Mutating a nanobody against Phosducin-like protein 2

The target is the phosducin domain of Phosducin-like protein 2 from Drosophila melanogaster. The site on it brings together a loop and parts of nearby strands and helices.

Target sequence: QRDKKIDDMSLDELDELEDSEDEAVLEQYRQRRIAEMRATAEKARFGSVREISGQDYVNEVTKAGEGIWVVLHLYANGVPLCALIHHHMQQLAVRFPQTKFVRSVATTCIPNFPEKNLPTIFIYHEGALRKQYIGPLELRGDKLTAEELEFMLGQAGAVPT

Starting nanobody: EVQLVESGGGLVQPGGSLTLSCAASGFTESHLIRAWYRQAPGKKRELVAYILVGDIINYMKSVKGRFTISRDNAKNSVYLQMNSLRAEDTAVYYCAAELIGGEPDYWGQGTLVTVSS

Modelled complex:
Amino acid sequence: QRDKKIDDMSLDELDELEDSEDEAVLEQYRQRRIAEMRATAEKARFGSVREISGQDYVNEVTKAGEGIWVVLHLYANGVPLCALIHHHMQQLAVRFPQTKFVRSVATTCIPNFPEKNLPTIFIYHEGALRKQYIGPLELRGDKLTAEELEFMLGQAGAVPT
Amino acid sequence: EVQLVESGGGLVQPGGSLTLSCAASGFTESHLIRAWYRQAPGKKRELVAYILVGDIINYMKSVKGRFTISRDNAKNSVYLQMNSLRAEDTAVYYCAAELIGGEPDYWGQGTLVTVSS
């Protein structure tokens, strides 16, 4: 275990080896392991569709973090295709916890946003808008499946293909 | 540094027309929203029109049908064509960008439009 498995050891197991190994080498393994654990936790941080408003836009969307893809759904209550999009995004958020899915009532973000352009999906990466889908025609109308939405998000880069 | 510069303001008779232009520099960009605001003396600054990516356009009710917003992405410019001008359209007109969450991140310095006999 000691000779072969040092790369596979938990932080607790590394601490237990201190009396039989070079302390500088063990500290390097500890720091690498801690960095790996932090990176994994950061990547898998999401898992649901977060409700935001326009006041949260900068913190939640454009400054979401280095390497983070944000899928923003602008919606209005009472629009059936918006409800369908939200249903699909809830499923996709569980499957792709590394992707930040958010939604907001459109008029909190943009004054008088026209209902005919809802749902709107904006895809951001590191503060830049990478792709948009605006209104029912771009989103395949009321027949959109979760698999079709997944494909569209993958083509934009927001989820793995 | 982002800068927005308006031009095209001036004195015009009621019923006349003006075209305002807003040139932007320091953007590398596909910024979502460009807008025109105006502020008449003694009044609050108000949103006149905006144009969003995907050509989503909105106007305040008092100018709908008389004003047309447009943009030229190659020139990084936004325009406001103002027709059938009235005395109540007299104001300093400001171009603005990135108004998500209610307030623009960027403002021009303004251009005065006076509609008077």

None of these binders has been made or tested, and all structures and binding effects are computed. Residues are numbered sequentially along each chain, not by an antibody scheme. Each step mutates the parent sequence, meaning the best design so far, and is compared with it.

1. L99→W enlarges a binder residue in CDR3 that only grazes target C109 and P111. Were the binder to take on this mutation, the predicted result would be about the same binding. Tryptophan finds no steady partner. Binder I100 gains target F122, while binder L32, I33 and L47 each lose a contact. The parent sequence stays.

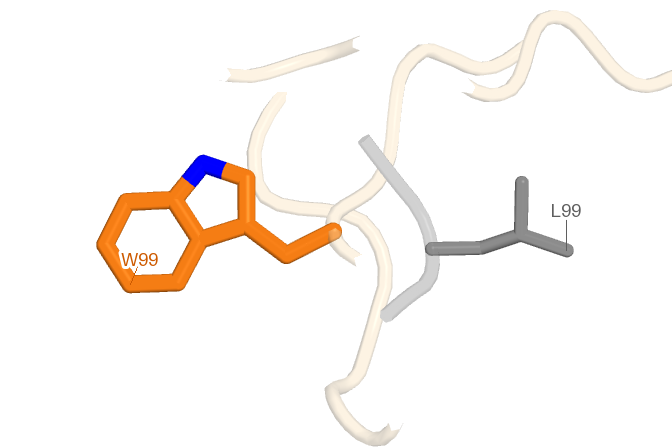
L99→W, with the old binder laid onto the new pose, the old side chain gray and the new one orange; target residues, blue in the close-ups, are too distant to appear here. Dashes in these pictures mark polar contacts in a single prediction; the discussion ignores those that don't recur across predictions.

2. N58→L replaces a CDR2 asparagine that rests against target N112 and hydrogen-bonds to its backbone. The computed effect on binding is strongly unfavorable. No reliable bound arrangement emerges, plausibly because leucine's side chain cannot supply that hydrogen bond. The mutation is dropped.

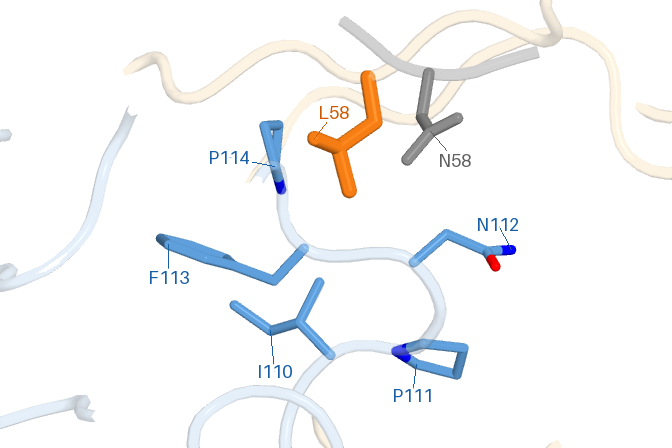
N58→L beside the target loop from I110 to P114.

3. N58→S puts a smaller polar residue at the same contact with target N112. Checked in silico, it looks like an upgrade. Serine keeps the hydrogen bond to the backbone with less packing, so a shorter side chain may make that bond more comfortably. This variant becomes the parent sequence.

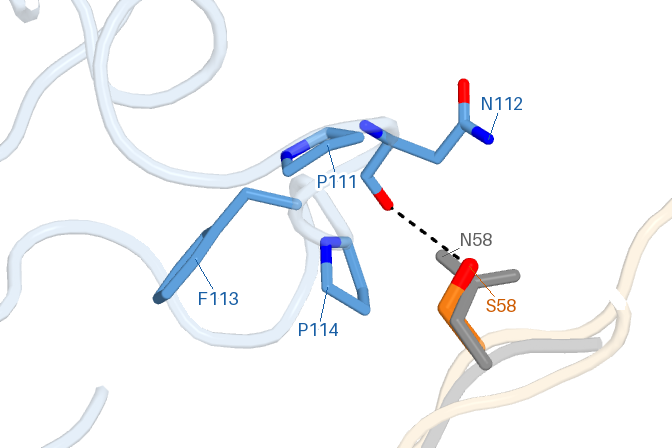
N58→S with target P111, N112, F113 and P114.

4. E98→G removes a CDR3 side chain that has no lasting contact with the target. With it, the binder is predicted to grip about as well. Glycine makes no contact either. Binder S58 gains packing against target N112, and binder I100 against target C109 and F122, while binder L52 leaves target F113. The mutation is not kept.

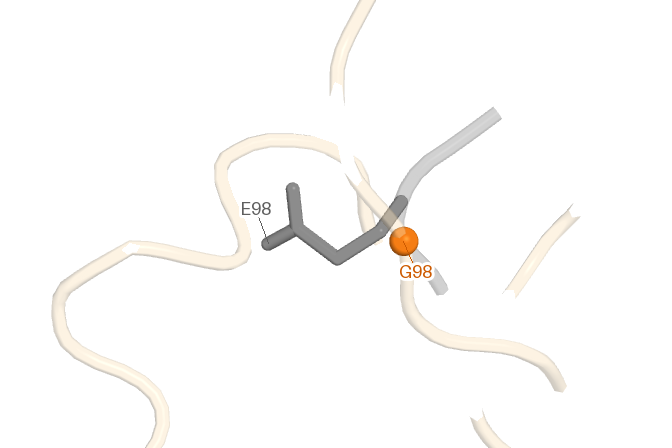
E98→G, with no target residue near enough to draw.

5. V53→L lengthens a CDR2 side chain lying against target L129. The modelled binder is comparable to the parent sequence. Leucine meets target Q132 instead, and binder L52 loses target I110, which suggests contacts are shuffled without net benefit. The parent sequence is unchanged.

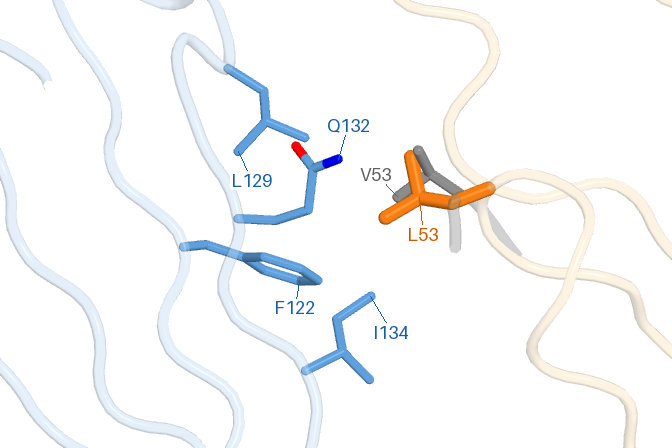
V53→L among target F122, L129, Q132 and I134.

6. G101→S adds a side chain to a CDR3 glycine whose backbone hydrogen-bonds to that of target C109. The variant probably binds worse, according to the prediction. Serine keeps that bond and adds others to the backbone of target G54 and Q55, while binder E29 gains packing with target A128 and a salt bridge to target R130. These contacts do not explain the loss, and glycine stays.

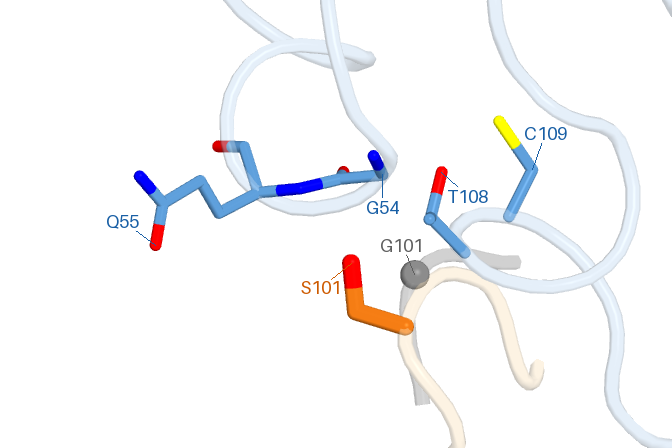
G101→S near target G54, Q55, T108 and C109.

7. E29→V and V53→Y change a CDR1 residue that brushes target A128 and the CDR2 residue against target L129. Were the binder to adopt both, the expected result would be weaker binding. Valine has no steady contact, and tyrosine meets target Q132. Binder L52 loses target I110 and F113, although binder I100 gains target C109 and F122. The bulky ring may disturb its neighbor, but neither mutation can be blamed alone. Both are dropped.

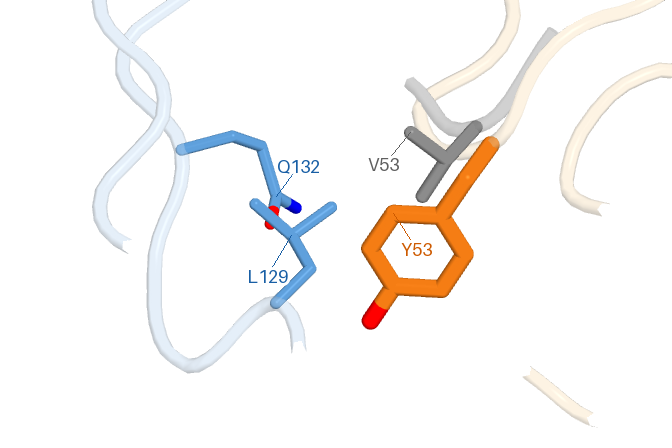
V53→Y with target L129 and Q132.

8. I57→T makes a CDR2 residue at the fringe of target P114 smaller and more polar. Its computed effect on binding is roughly null. Threonine stays just as peripheral, which may explain the tolerance, and binder Y50 gains packing with target P111. Isoleucine is retained.

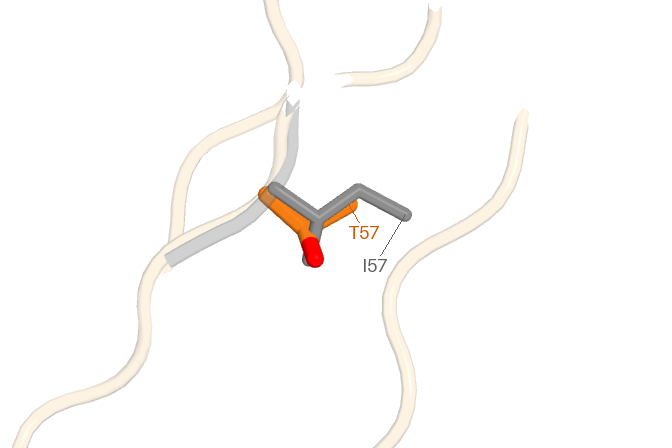
I57→T, with no target residue within drawing range.

9. L99→D and G101→S alter two CDR3 residues, the first now resting on target P111 and the second bonded to the backbone of target C109. In silico, the pair looks like a large downgrade. Aspartate has no steady contact, while serine keeps the bond and presses against target I110 and P111. Binder I100 shifts from target Y57 to G54, perhaps a poorer seat. Serine is unfavorable alone in step 6, but its share of this larger loss is unclear. Neither is kept.

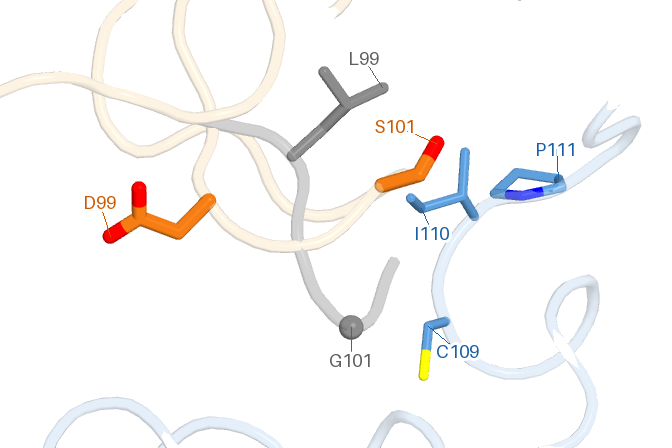
G101→S and L99→D near target C109, I110 and P111, with the old binder laid onto the new pose.

10. Y50→L replaces a CDR2 tyrosine that lies against target I110 and hydrogen-bonds to the backbone of target P111, N112 and F113. With leucine, the binder is predicted to grip far worse. It cannot be placed confidently on the target. The loop likely needs both the ring's packing and the hydroxyl's hydrogen bonding, and tyrosine stays.

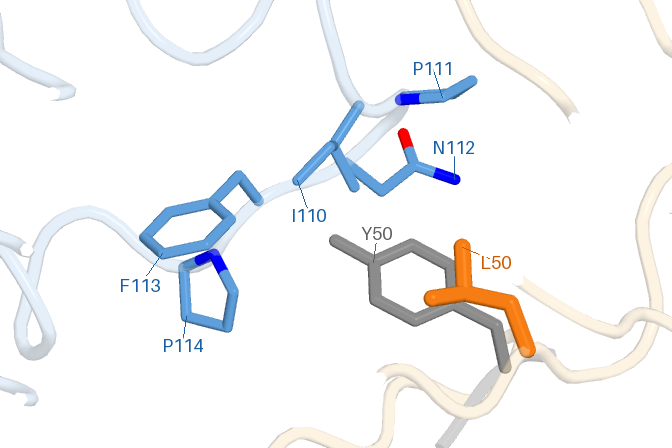
Y50→L beside target residues I110 to P114.

11. V53→L and L99→D together change the binder residues touching target L129 and P111, respectively. This binder is a stronger predicted hit than the parent sequence. Leucine now spans target F122, L129 and Q132, and aspartate has no steady partner. Binder I100 gains target F122, binder L52 loses target I110 and F113, and binder G101 loses its backbone bond. Fuller coverage of the target's strands may account for the gain, but leucine alone is neutral in step 5, so the benefit seems to depend on the pairing. Both mutations enter the parent sequence.

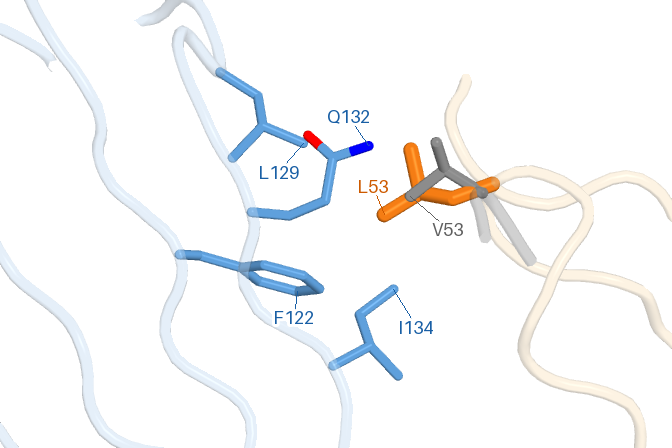
V53→L facing target F122, L129, Q132 and I134.

12. I57→Y places a ring at the binder position that skims target P114. The variant is expected to bind about equally well. Tyrosine only grazes target P114 and K116, again suggesting a peripheral position, and binder G101 regains its bond to target C109. The mutation is not carried forward.

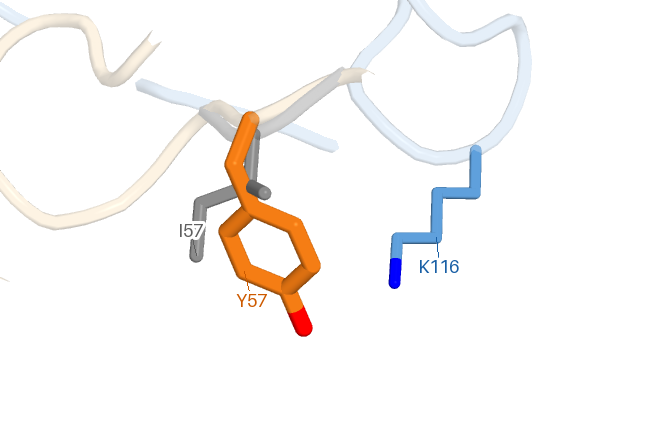
I57→Y near target K116.

13. D55→M replaces a charged CDR2 residue in faint contact with target N117 and I134. Were the binder to take it on, the result would be a slight predicted improvement. Methionine settles against target I134, whose hydrocarbon side chain probably suits a flexible nonpolar partner better than a carboxylate. This variant becomes the parent sequence.

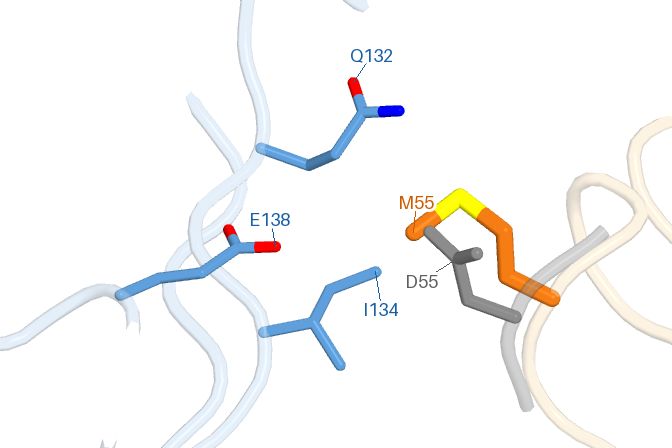
D55→M with target Q132, I134 and E138.

14. M55→L puts a shorter, branched side chain at that contact with target I134. The modelled effect on binding is about neutral. Leucine only brushes target Q132 and I134, and binder L53 loses target Q132. Nonpolar character may matter more here than close packing. Methionine stays.

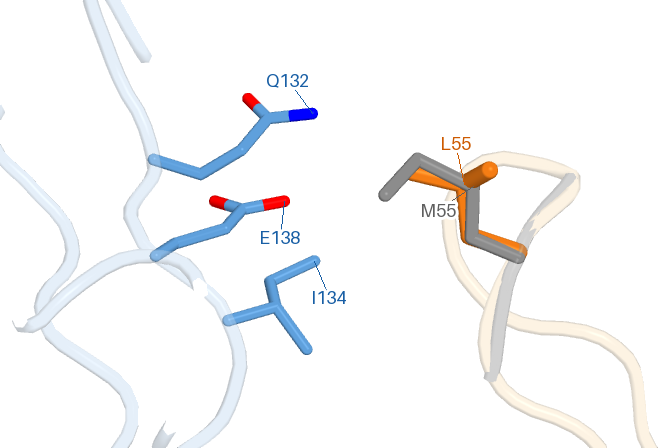
M55→L beside target Q132, I134 and E138.

15. I100→K introduces a charge where CDR3 nestles against target Y57, C109, I110 and F122. Checked computationally, it looks like a severe downgrade. No dependable complex is found, likely because this hydrophobic patch offers little to compensate for burying a charge. Isoleucine stays.

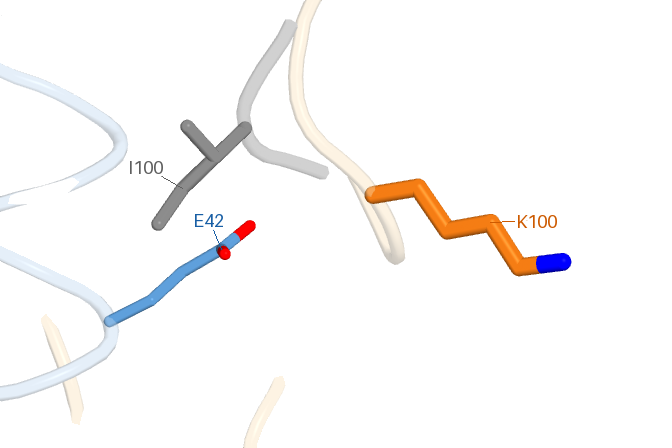
I100→K with target E42, the old binder laid onto the new pose.

16. M55→G and S58→N remove the side chain against target I134 and restore asparagine at the contact with target N112. With both, the binder's predicted grip is far weaker. Glycine has no steady contact, while asparagine keeps the hydrogen bond and also touches target P114. Binder L53 loses target F122 and L129, and framework L47 loses target P111, despite new packing by binder L32, I33 and L52. Steps 3 and 13 suggest that both mutations could contribute, and both are dropped.

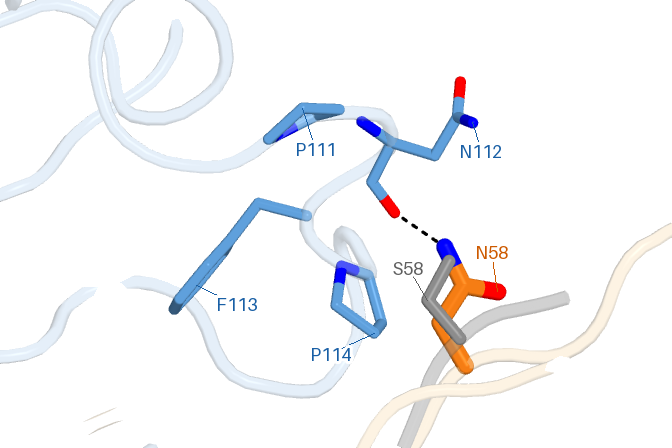
S58→N with target P111, N112, F113 and P114.

17. L53→V shortens the binder side chain spanning target F122, L129 and Q132. The computed binder is a slightly weaker hit than the parent sequence. Valine barely reaches target Q132, and binder M55 and L47 lose their packing, though binder L52 gains target F122 and binder G101 recovers its bond. Leucine's reach appears to help modestly in this background, and it stays.

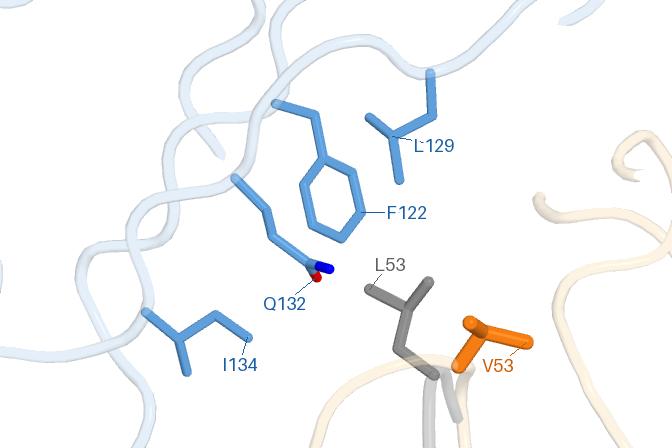
L53→V among target F122, L129, Q132 and I134.

18. Y50→I and I100→V change the tyrosine holding target I110 and the P111 backbone, and the isoleucine against target Y57, C109, I110 and F122. The variant probably binds far worse, as modelled, and has no trustworthy placement. Losing tyrosine could be enough, given step 10, so valine's own effect is unknown. Neither is kept.

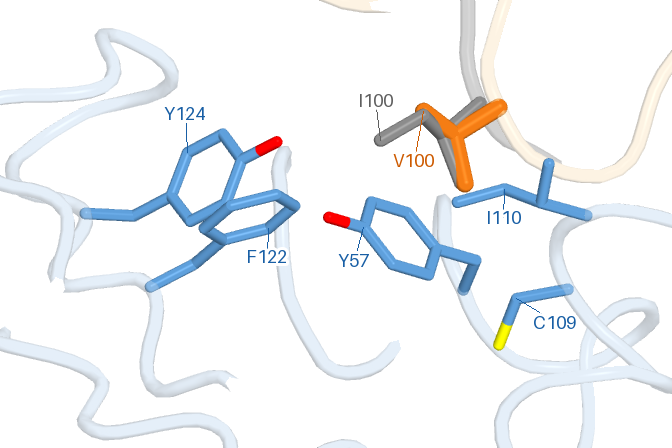
I100→V with target Y57, C109, I110, F122 and Y124.

19. L52→Y and I56→N alter two CDR2 residues: the leucine lightly touches target I110, F113 and F122, and the isoleucine sits against target F113, P114, N117 and I134. Were the binder to take on both, the result would be a large predicted loss of binding. No convincing bound structure results. Crowding by tyrosine and loss of the isoleucine's nonpolar surface are both plausible causes, which this step cannot separate. The parent sequence stands.

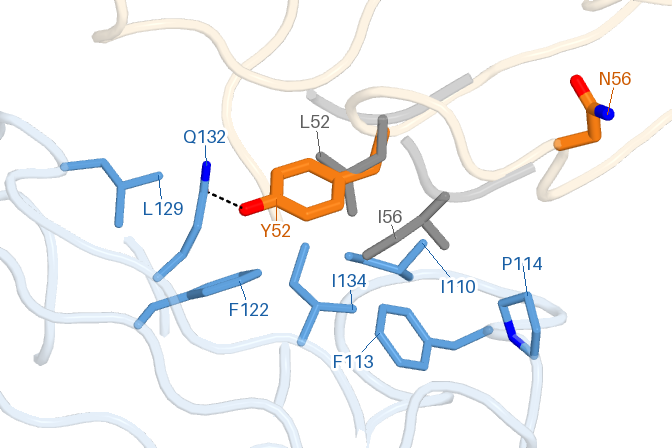
L52→Y and I56→N near target I110, F113, P114, F122 and I134.

The best design is the one from step 13, carrying V53→L, D55→M, N58→S and L99→D. It is predicted to bind far better than the starting nanobody, and its interface is modelled with confidence.

Final sequence: EVQLVESGGGLVQPGGSLTLSCAASGFTESHLIRAWYRQAPGKKRELVAYILLGMIISYMKSVKGRFTISRDNAKNSVYLQMNSLRAEDTAVYYCAAEDIGGEPDYWGQGTLVTVSS

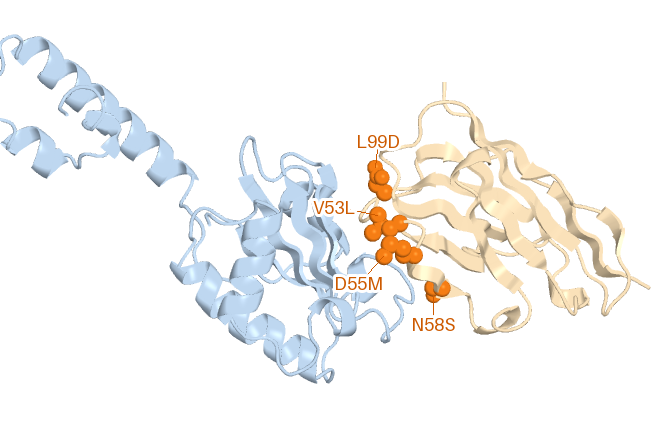
The whole final complex, with the target pale blue, the binder pale orange and the side chains that differ from the start as orange spheres.

For this target, the predictions favor a binder that combines nonpolar packing with hydrogen bonds to the loop backbone. Binder position 50 does best as tyrosine, covering target I110 and bonding to the P111 backbone. Binder position 58 favors a small polar side chain, serine, for the backbone of target N112.

Around these, the predictions favor hydrophobic side chains: isoleucine at binder position 100 for target Y57, C109, I110 and F122, leucine at 53 for target F122, L129 and Q132, and methionine or leucine at 55 near target I134. The gain with binder L53 appears alongside D99, which itself makes no steady contact. Binder I56 is also central, although it is never mutated alone, and binder L32 and L47 add packing on target L129 and P111. Binder positions 57 and 98 tolerate the changes tried.

The predictions argue against an aliphatic residue at binder position 50, leucine at 58, lysine at 100, serine at 101, and the pairs Y52 with N56, G55 with N58, and V29 with Y53. They favor keeping the central packing and loop hydrogen bonds intact over simply adding contacts.